# Minibinder design against a TIGR04076 family protein

Target, a TIGR04076 family protein or possibly one domain of it: MPDDSFELYDLRVEVVCPQGHPEGEKMICGAKKGDFFTLEGEMMYLPPGQGISIYSLASVLPLLAAKQRMTHAHDWMSTDALIACPDPNCKSQLKIIRTGIRKFSHAETTVVGLEGNS

Starting binder, 85 residues: SKTLHVTIPYIFVDKDGNETRKTKEYDIEYDPKLPGDIQQGYDPEDDVELLTVPFRNHATVYLVVKQGNGERVAYPRTFPIRDDN

Backbone model:
């Protein structure tokens, strides 16, 4: 039986701020320095009682699946981590950090065979 | 192909910490029959990088700006993509 495993990164996405922003204070978008969420496989987790700005989340969502993939060392996904808030008046940024590697089985993730639908 | 017209506001911070509000406009060409293609570009006028990430009937454009402190910050904008005009 051929091996059907593959690996994805787990992620941590955390709010960072320009220097001088006080710890714990909200920014215009409602985010606080140090707020974060994690991706463990496809599942997003927040600390109990902590929210995440929907505007900040929207700005990073398109990148999360790409950040979880093994990317070429020259790929922007491999080297860059900082995403600005979509509100141009807000200085908050999200940092996307690859935190670990998680193993998956193809057969446990999709009904399509390794050779496609043929 | 079709053209996506984007306007992306961002903040540039120079090496001395001075902040300037800026806006870049781009026309990004894409093929509606190949919406998974990512159009990437480097703009030598401002030393910035443009990345388009299509997702279904929307695209998120990231303007990557190298700040004066060396950090690379991506400024996002999401636009609808229509398959007919």
């Amino acid at each position: 039986m051929p091996d059907d495993s593959f690996e994805l990164y787990d992620l941590r996405v955390e709010v960072v701020c320009p220097q001088g922003h006080p710890e714990g204070e909200k920014m215009i978008c409602g985010a606080k320095k140090g707020d974060f969420f994690t991706l463990e496989g496809e599942m997003m987790y927040l600390p109990p009682g902590q929210g995440i700005s929907i505007y900040s989340l929207a700005s990073v969502l398109p990148l999360l699946a790409a950040k979880q993939r093994m990317t070429h060392a020259h790929d922007w996904m491999s080297t860059d981590a900082l995403i600005a808030c979509p509100d141009p008046n807000c200085k908050s940024q999200l940092k996307i950090i690859r935190t670990g590697i998680r193993k998956f089985s193809h057969a446990e993730t999709t009904v399509v065979g390794l050779e496609g639908n043929s | 192909s079709k053209t996506l017209h984007v306007t992306i506001p961002y903040i540039f911070v120079d090496k001395d910490g001075n902040e300037t509000r800026k806006t870049k406009e781009y026309d990004i060409e894409y093929d509606p029959k190949l919406p998974g293609d990512i159009q990437q570009g480097y703009d030598p006028e401002d030393d910035v990088e443009l990345l388009t990430v299509p997702f279904r009937n929307h695209a998120t454009v990231y303007l990557v700006v190298k700040q004066g402190n060396g950090e690379r910050v991506a400024y996002p904008r999401t636009f609808p993509i229509r398959d007919d005009n």

The target site combined helical residues (Ser59, Pro62, Leu63, Trp76, Met77), a strand (Leu82 to Ala84) and loop residues including Asp80, Pro88 and Lys91. The starting binder paired its sixth strand with that target strand through backbone hydrogen bonds. Its fourth and fifth strands faced the helices, and its first two reached the loop around target Pro88.

All structures and outcomes here are model predictions, with no experiment behind them. Each round was compared with the baseline, the best design up to that point. Residues belong to the binder unless marked as the target's.

Round 1. Gln40Tyr/Gly41Ser/Ala74Trp was computed to be favorable and became the baseline. In strand 6, Ala74 had paired with the target backbone, but its side chain met only target Trp76. Tryptophan kept the pairing, spread across target Leu63, Trp76, Met77, Asp80 and Ile83, and hydrogen-bonded to that aspartate. Tyr40 in strand 3 also reached target Trp76, while Ser41 made no lasting contact. Aromatic rings plausibly suited this mostly nonpolar patch, though this round could not divide the credit.

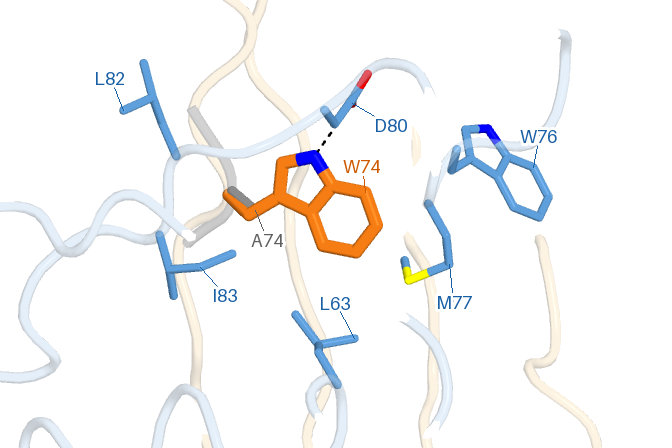
Ala74Trp near target Leu63, Trp76, Met77, Asp80 and Ile83, with the old side chain gray, the new one orange and target residues blue. These views use one predicted model apiece and draw its polar contacts as dashes; some don't hold up in repeat predictions, and the text doesn't count them.

Round 2. Phe12Tyr/Tyr40Arg/Trp74Ala was disfavored by the calculation and was dropped. Ala74 retained only the backbone pairing, and Arg40 traded the ring contact with target Trp76 for a salt bridge to target Asp75. Position 12 stayed out of the interface. The new charge pair apparently did not make up for the lost aromatic contacts.

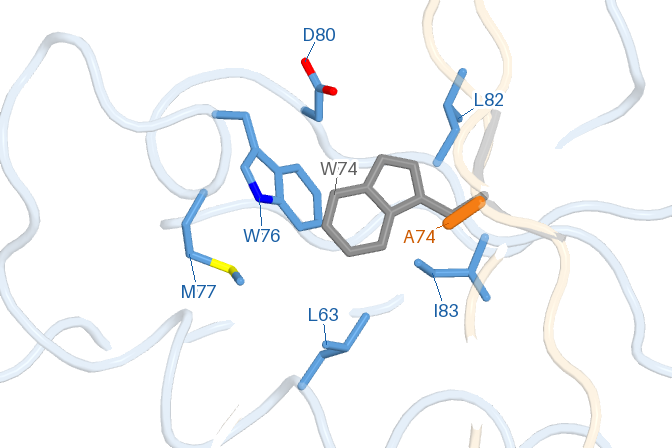
Trp74Ala beside target Leu63, Trp76, Met77, Asp80 and Ile83.

Round 3. Pro9Ile was expected to hurt, so the baseline stood. Pro9 in strand 1 had rested against target Pro88, whereas isoleucine found no steady partner. The salt bridge from Glu19 to target Lys91 also disappeared, despite contacts gained elsewhere. Proline's compact ring may have helped seat this edge of the binder against the target loop.

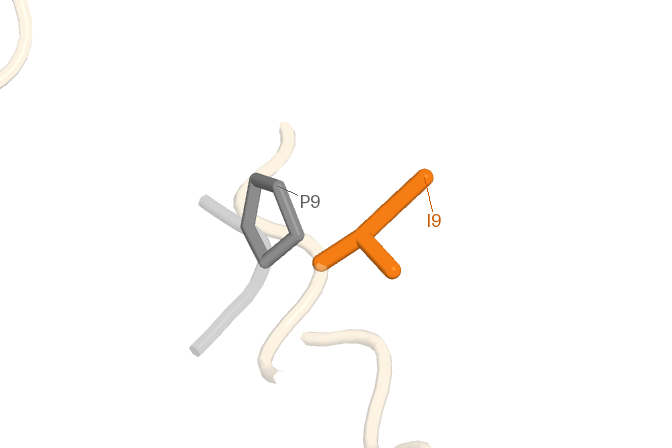
Pro9Ile, with the old binder laid onto the new pose and no target residue close enough to draw.

Round 4. Pro9Thr/Phe55Tyr/Arg72Gln was predicted to be severely damaging and was discarded. The variant could not be placed reliably on the target. It gave up both the proline that met target Pro88 and the strand 6 arginine that formed a salt bridge with target Asp80, while Phe55, in a loop, had held no steady contact. No single swap could be blamed.

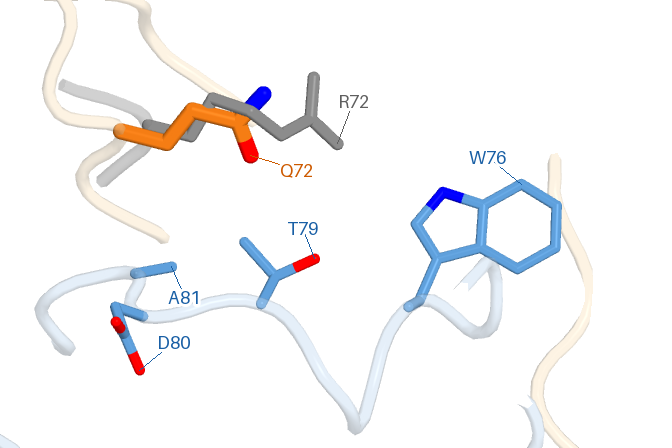
Arg72Gln near target Trp76, Thr79, Asp80 and Ala81.

Round 5. The calculation favored Ile28Val, which was carried forward. Neither side chain at this strand 2 position engaged the target. Elsewhere, Ile38 gained contact with target Met77 and Pro76 with target Ile83. Both contacts had also appeared in the unfavorable round 3, so they did not explain the gain by themselves.

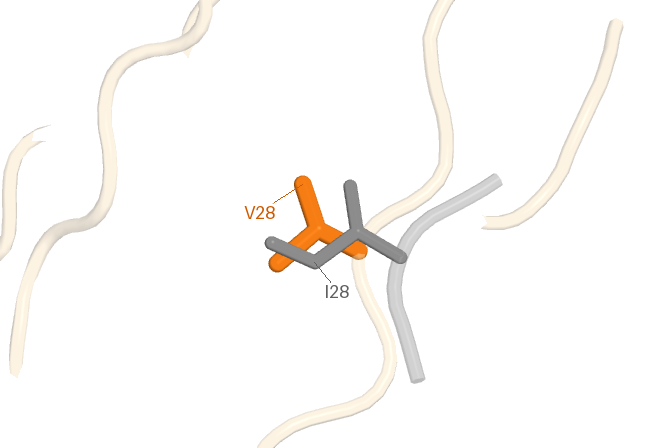
Ile28Val, with no target residue close enough to draw.

Round 6. Pro76Phe was computed to be highly unfavorable and was not kept. Pro76 in strand 6 had nestled among target Ser59, Ile83, Ala84 and Pro86. With phenylalanine, no dependable arrangement of the complex emerged. The larger ring probably did not fit, and proline's restraint on the backbone may also have mattered.

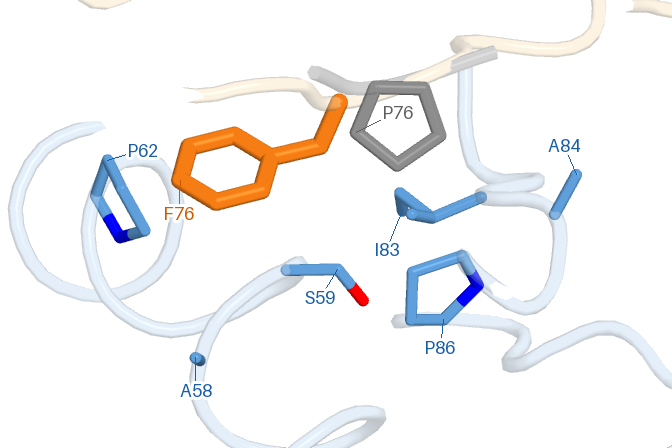
Pro76Phe among target Ser59, Pro62, Ile83, Ala84 and Pro86.

Round 7. Ile38Met was predicted to be tolerated, with no real gain, and isoleucine stayed. This loop residue had touched target Leu63 and Met77, and methionine kept only the latter. The position seemed to accept either nonpolar shape.

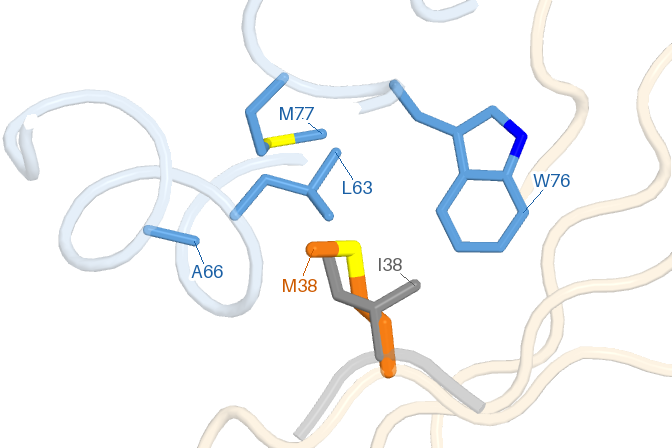
Ile38Met near target Leu63, Ala66, Trp76 and Met77.

Round 8. Trp74Ala, on its own, was expected to hurt badly and was rejected. The backbone hydrogen bonds to target Leu82 and Ala84 survived, as did a contact with target Trp76. The reach to target Leu63, Met77 and Ile83 vanished along with the hydrogen bond to target Asp80, and Tyr40 came away from target Trp76. This isolated Trp74 as a major contributor, probably because its indole offers both a broad nonpolar face and a hydrogen-bond donor.

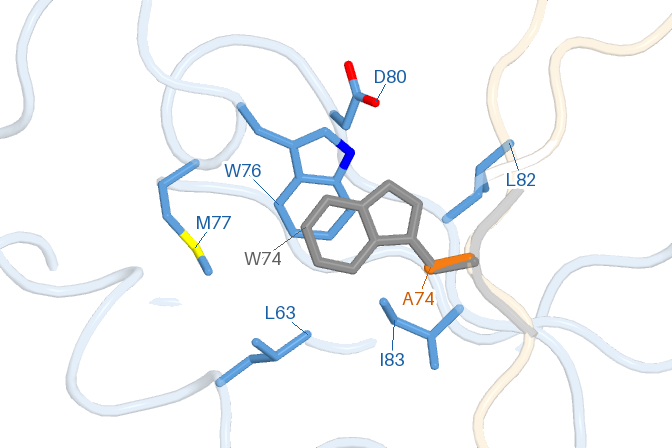
Trp74Ala with target Leu63, Trp76, Met77, Asp80, Leu82 and Ile83.

Round 9. Arg72Gly was strongly disfavored by the calculation, leaving the baseline unchanged. Arginine had lain against target Asp80 and paired with its charge, whereas glycine only grazed target Leu82. Besides removing the salt bridge, glycine may have loosened the strand that carried Trp74.

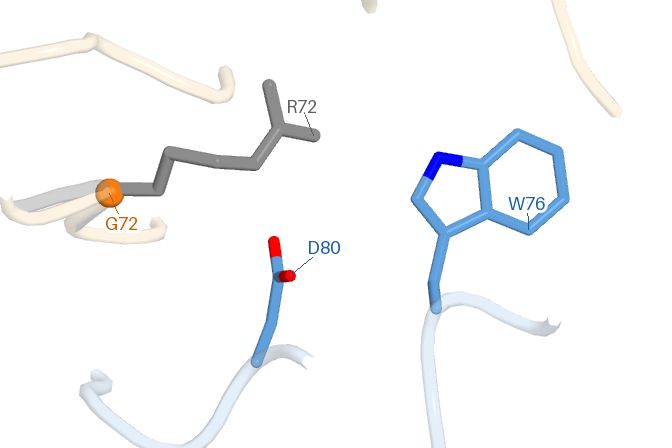
Arg72Gly near target Trp76 and Asp80.

Round 10. Tyr62Trp was predicted to be very damaging and was set aside. Like the tyrosine in strand 5, tryptophan hydrogen-bonded to the backbone of target Ser59 and touched target Leu63, and it added target Pro62. Glu49 gained a hydrogen bond to target Trp76, while Ile38 lost target Met77. These modest shifts did not account for so large a penalty.

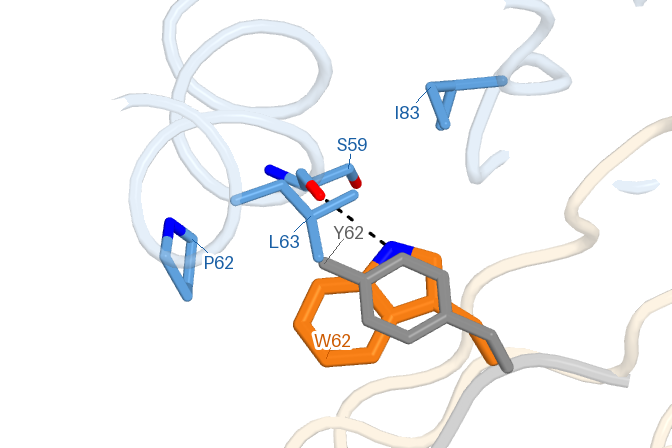
Tyr62Trp beside target Ser59, Pro62, Leu63 and Ile83.

Round 11. Arg72Glu was computed to be sharply unfavorable and was dropped. The binding geometry became too uncertain to read contacts from. The swap replaced the positive partner of target Asp80 with a like charge. Together with round 9, this suggested that the position needed a positive side chain long enough to reach the aspartate.

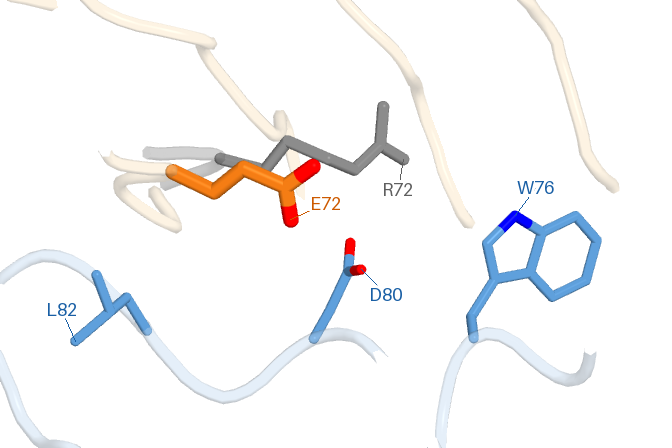
Arg72Glu, with the variant laid onto the earlier design's pose near target Trp76, Asp80 and Leu82.

Round 12. The calculation heavily disfavored Glu19Lys, so glutamate remained. Its salt bridge from strand 2 to target Lys91 gave way to two positive charges close together. Arg21 shifted its hydrogen bond from the backbone of target Pro88 to target Asn89, and Ile38 lost target Met77. Repulsion in place of attraction was the likely cause.

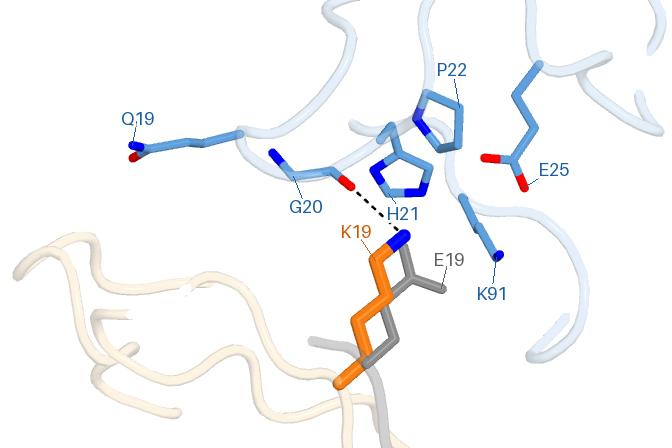
Glu19Lys near target Gln19, His21, Glu25 and Lys91.

Round 13. Glu19Asp/Leu51Asp/Val53Glu was expected to hurt greatly and was discarded. No trustworthy model of the complex resulted. In strand 4, Leu51 had covered target Trp76 and Val53 had covered target Pro62, nonpolar surfaces where carboxylates would be costly to bury. The shorter Asp19 might also have struggled to reach target Lys91, but the effects could not be separated.

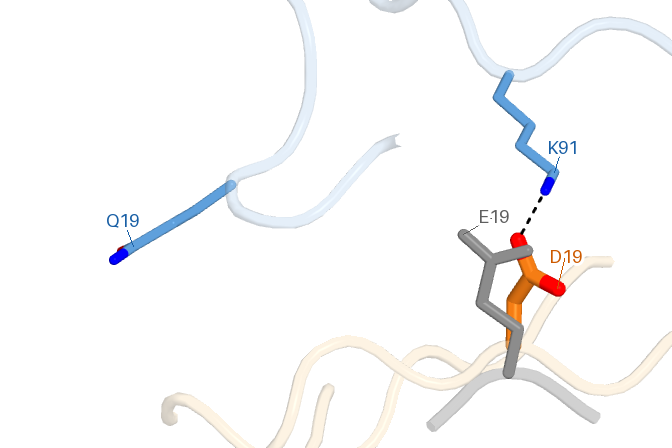
Glu19Asp near target Gln19 and Lys91.

Round 14. Ile11Leu was computed to be about neutral and was not adopted. In strand 1, isoleucine had only brushed target Pro88, Cys90 and Lys91. Leucine settled against that lysine, and Ile38 picked up target Ala66. These added contacts brought no clear benefit.

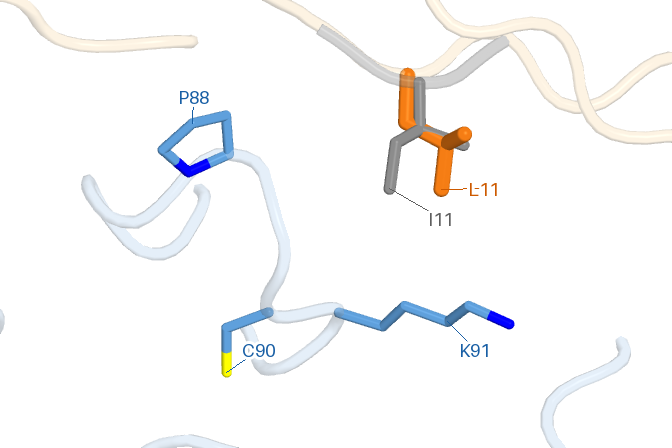
Ile11Leu beside target Pro88, Cys90 and Lys91.

Round 15. Pro76Tyr was predicted to be deeply damaging, and proline stayed. As with phenylalanine, the binder's placement was left in doubt. The two results suggested that the space by target Ser59, Ile83, Ala84 and Pro86 suited a compact proline better than an aromatic ring, with or without a hydroxyl.

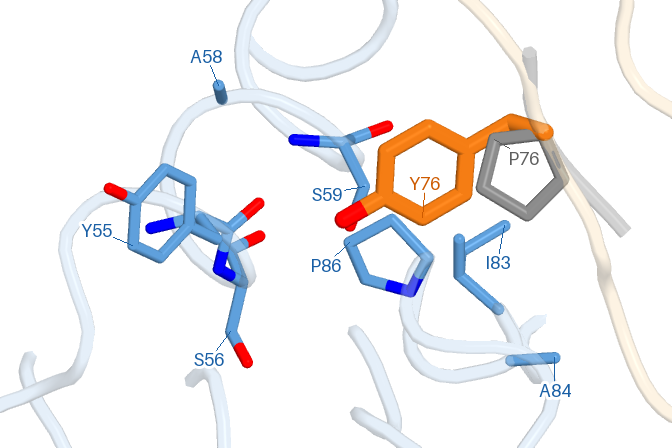
Pro76Tyr, with the variant laid onto the earlier design's pose near target Ser59, Ile83, Ala84 and Pro86.

Round 16. Pro35Ile was predicted to be advantageous and entered the baseline. This loop position had no stable target contact before or after, but Phe55 now met target Pro62. Freeing the loop from proline's constraint may have let the binder settle differently, though any such effect was indirect.

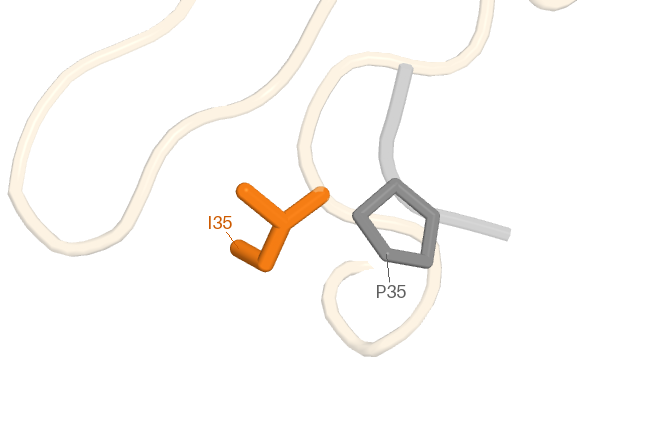
Pro35Ile, with no target residue near enough to be shown.

Round 17. Leu51Phe/Thr60Val/Arg82Glu was expected to help, and all three swaps were kept. Phe51 took over leucine's contact with target Trp76, and Glu49 gained a hydrogen bond to that tryptophan. In strand 5, Val60 sat against target Pro62, which threonine had only skimmed. Loop position 82 remained outside the interface. Better nonpolar coverage of the target helices was a plausible reason, but no swap was tried alone.

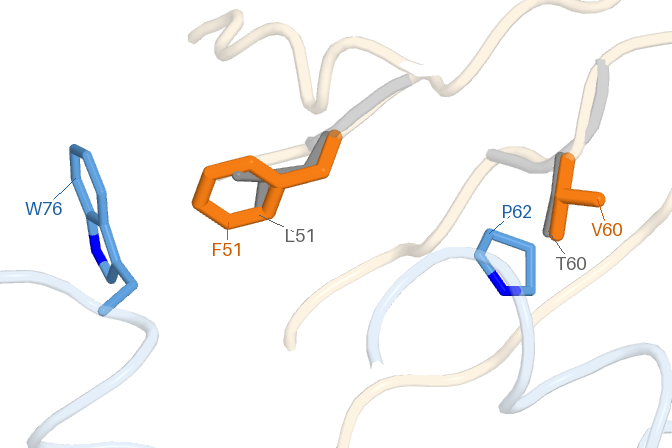
Leu51Phe and Thr60Val with target Pro62 and Trp76.

Round 18. Arg21Phe was predicted to make little difference, so arginine was retained. Its hydrogen bond from strand 2 to the backbone of target Pro88 was replaced by a ring contact with the same proline. The two interactions appeared to be of similar value.

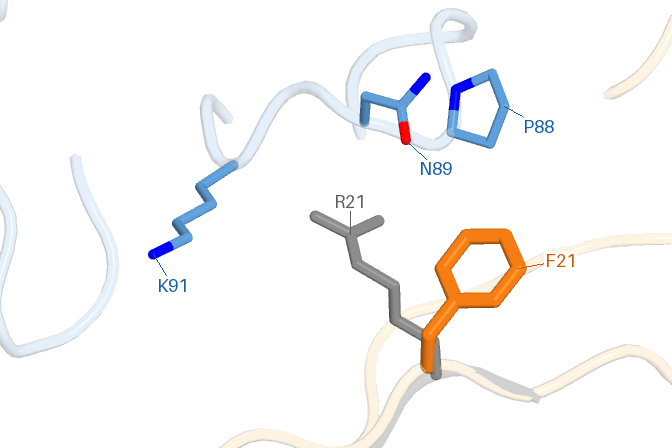
Arg21Phe near target Pro88, Asn89 and Lys91.

The best design came from round 17 and carried Ile28Val/Pro35Ile/Gln40Tyr/Gly41Ser/Leu51Phe/Thr60Val/Ala74Trp/Arg82Glu. It was computed to be far more favorable than the start, with a confidently predicted interface.

Final binder: SKTLHVTIPYIFVDKDGNETRKTKEYDVEYDPKLIGDIQYSYDPEDDVELFTVPFRNHAVVYLVVKQGNGERVWYPRTFPIEDDN

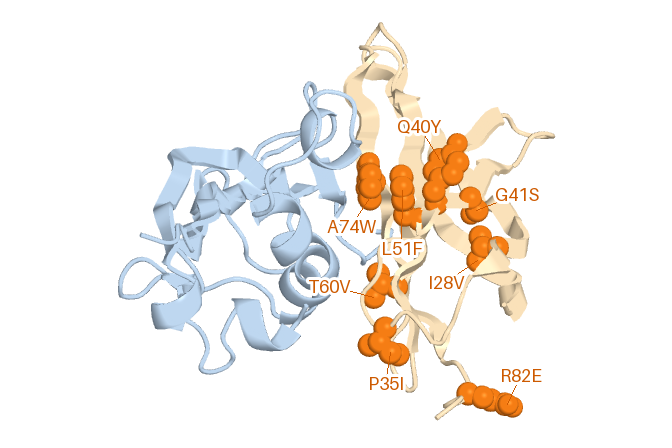
The final complex, with the target pale blue, the binder pale orange and side chains that differ from the start as orange spheres.

For this target, the predictions favored a binder strand paired with target Leu82 and Ala84. On that strand they favored tryptophan at 74 for the patch around target Leu63, Trp76, Met77 and Ile83, arginine at 72 for target Asp80, and a compact proline at 76. Across the target helices, the preferred design had Tyr62 bonded to the Ser59 backbone, aromatic rings at 40 and 51 against target Trp76, and nonpolar side chains at 53, 55 and 60 against target Pro62, although those aromatic and nonpolar choices were never varied singly. At the target loop, the calculations favored Pro9 against target Pro88 and Glu19 opposite target Lys91, and allowed some latitude at 11 and 21.

The predictions argued against shrinking Trp74 or Arg72, reversing either salt-bridging charge, putting aromatic rings at 76, enlarging Tyr62 and, less certainly, laying acids over the nonpolar helical surface.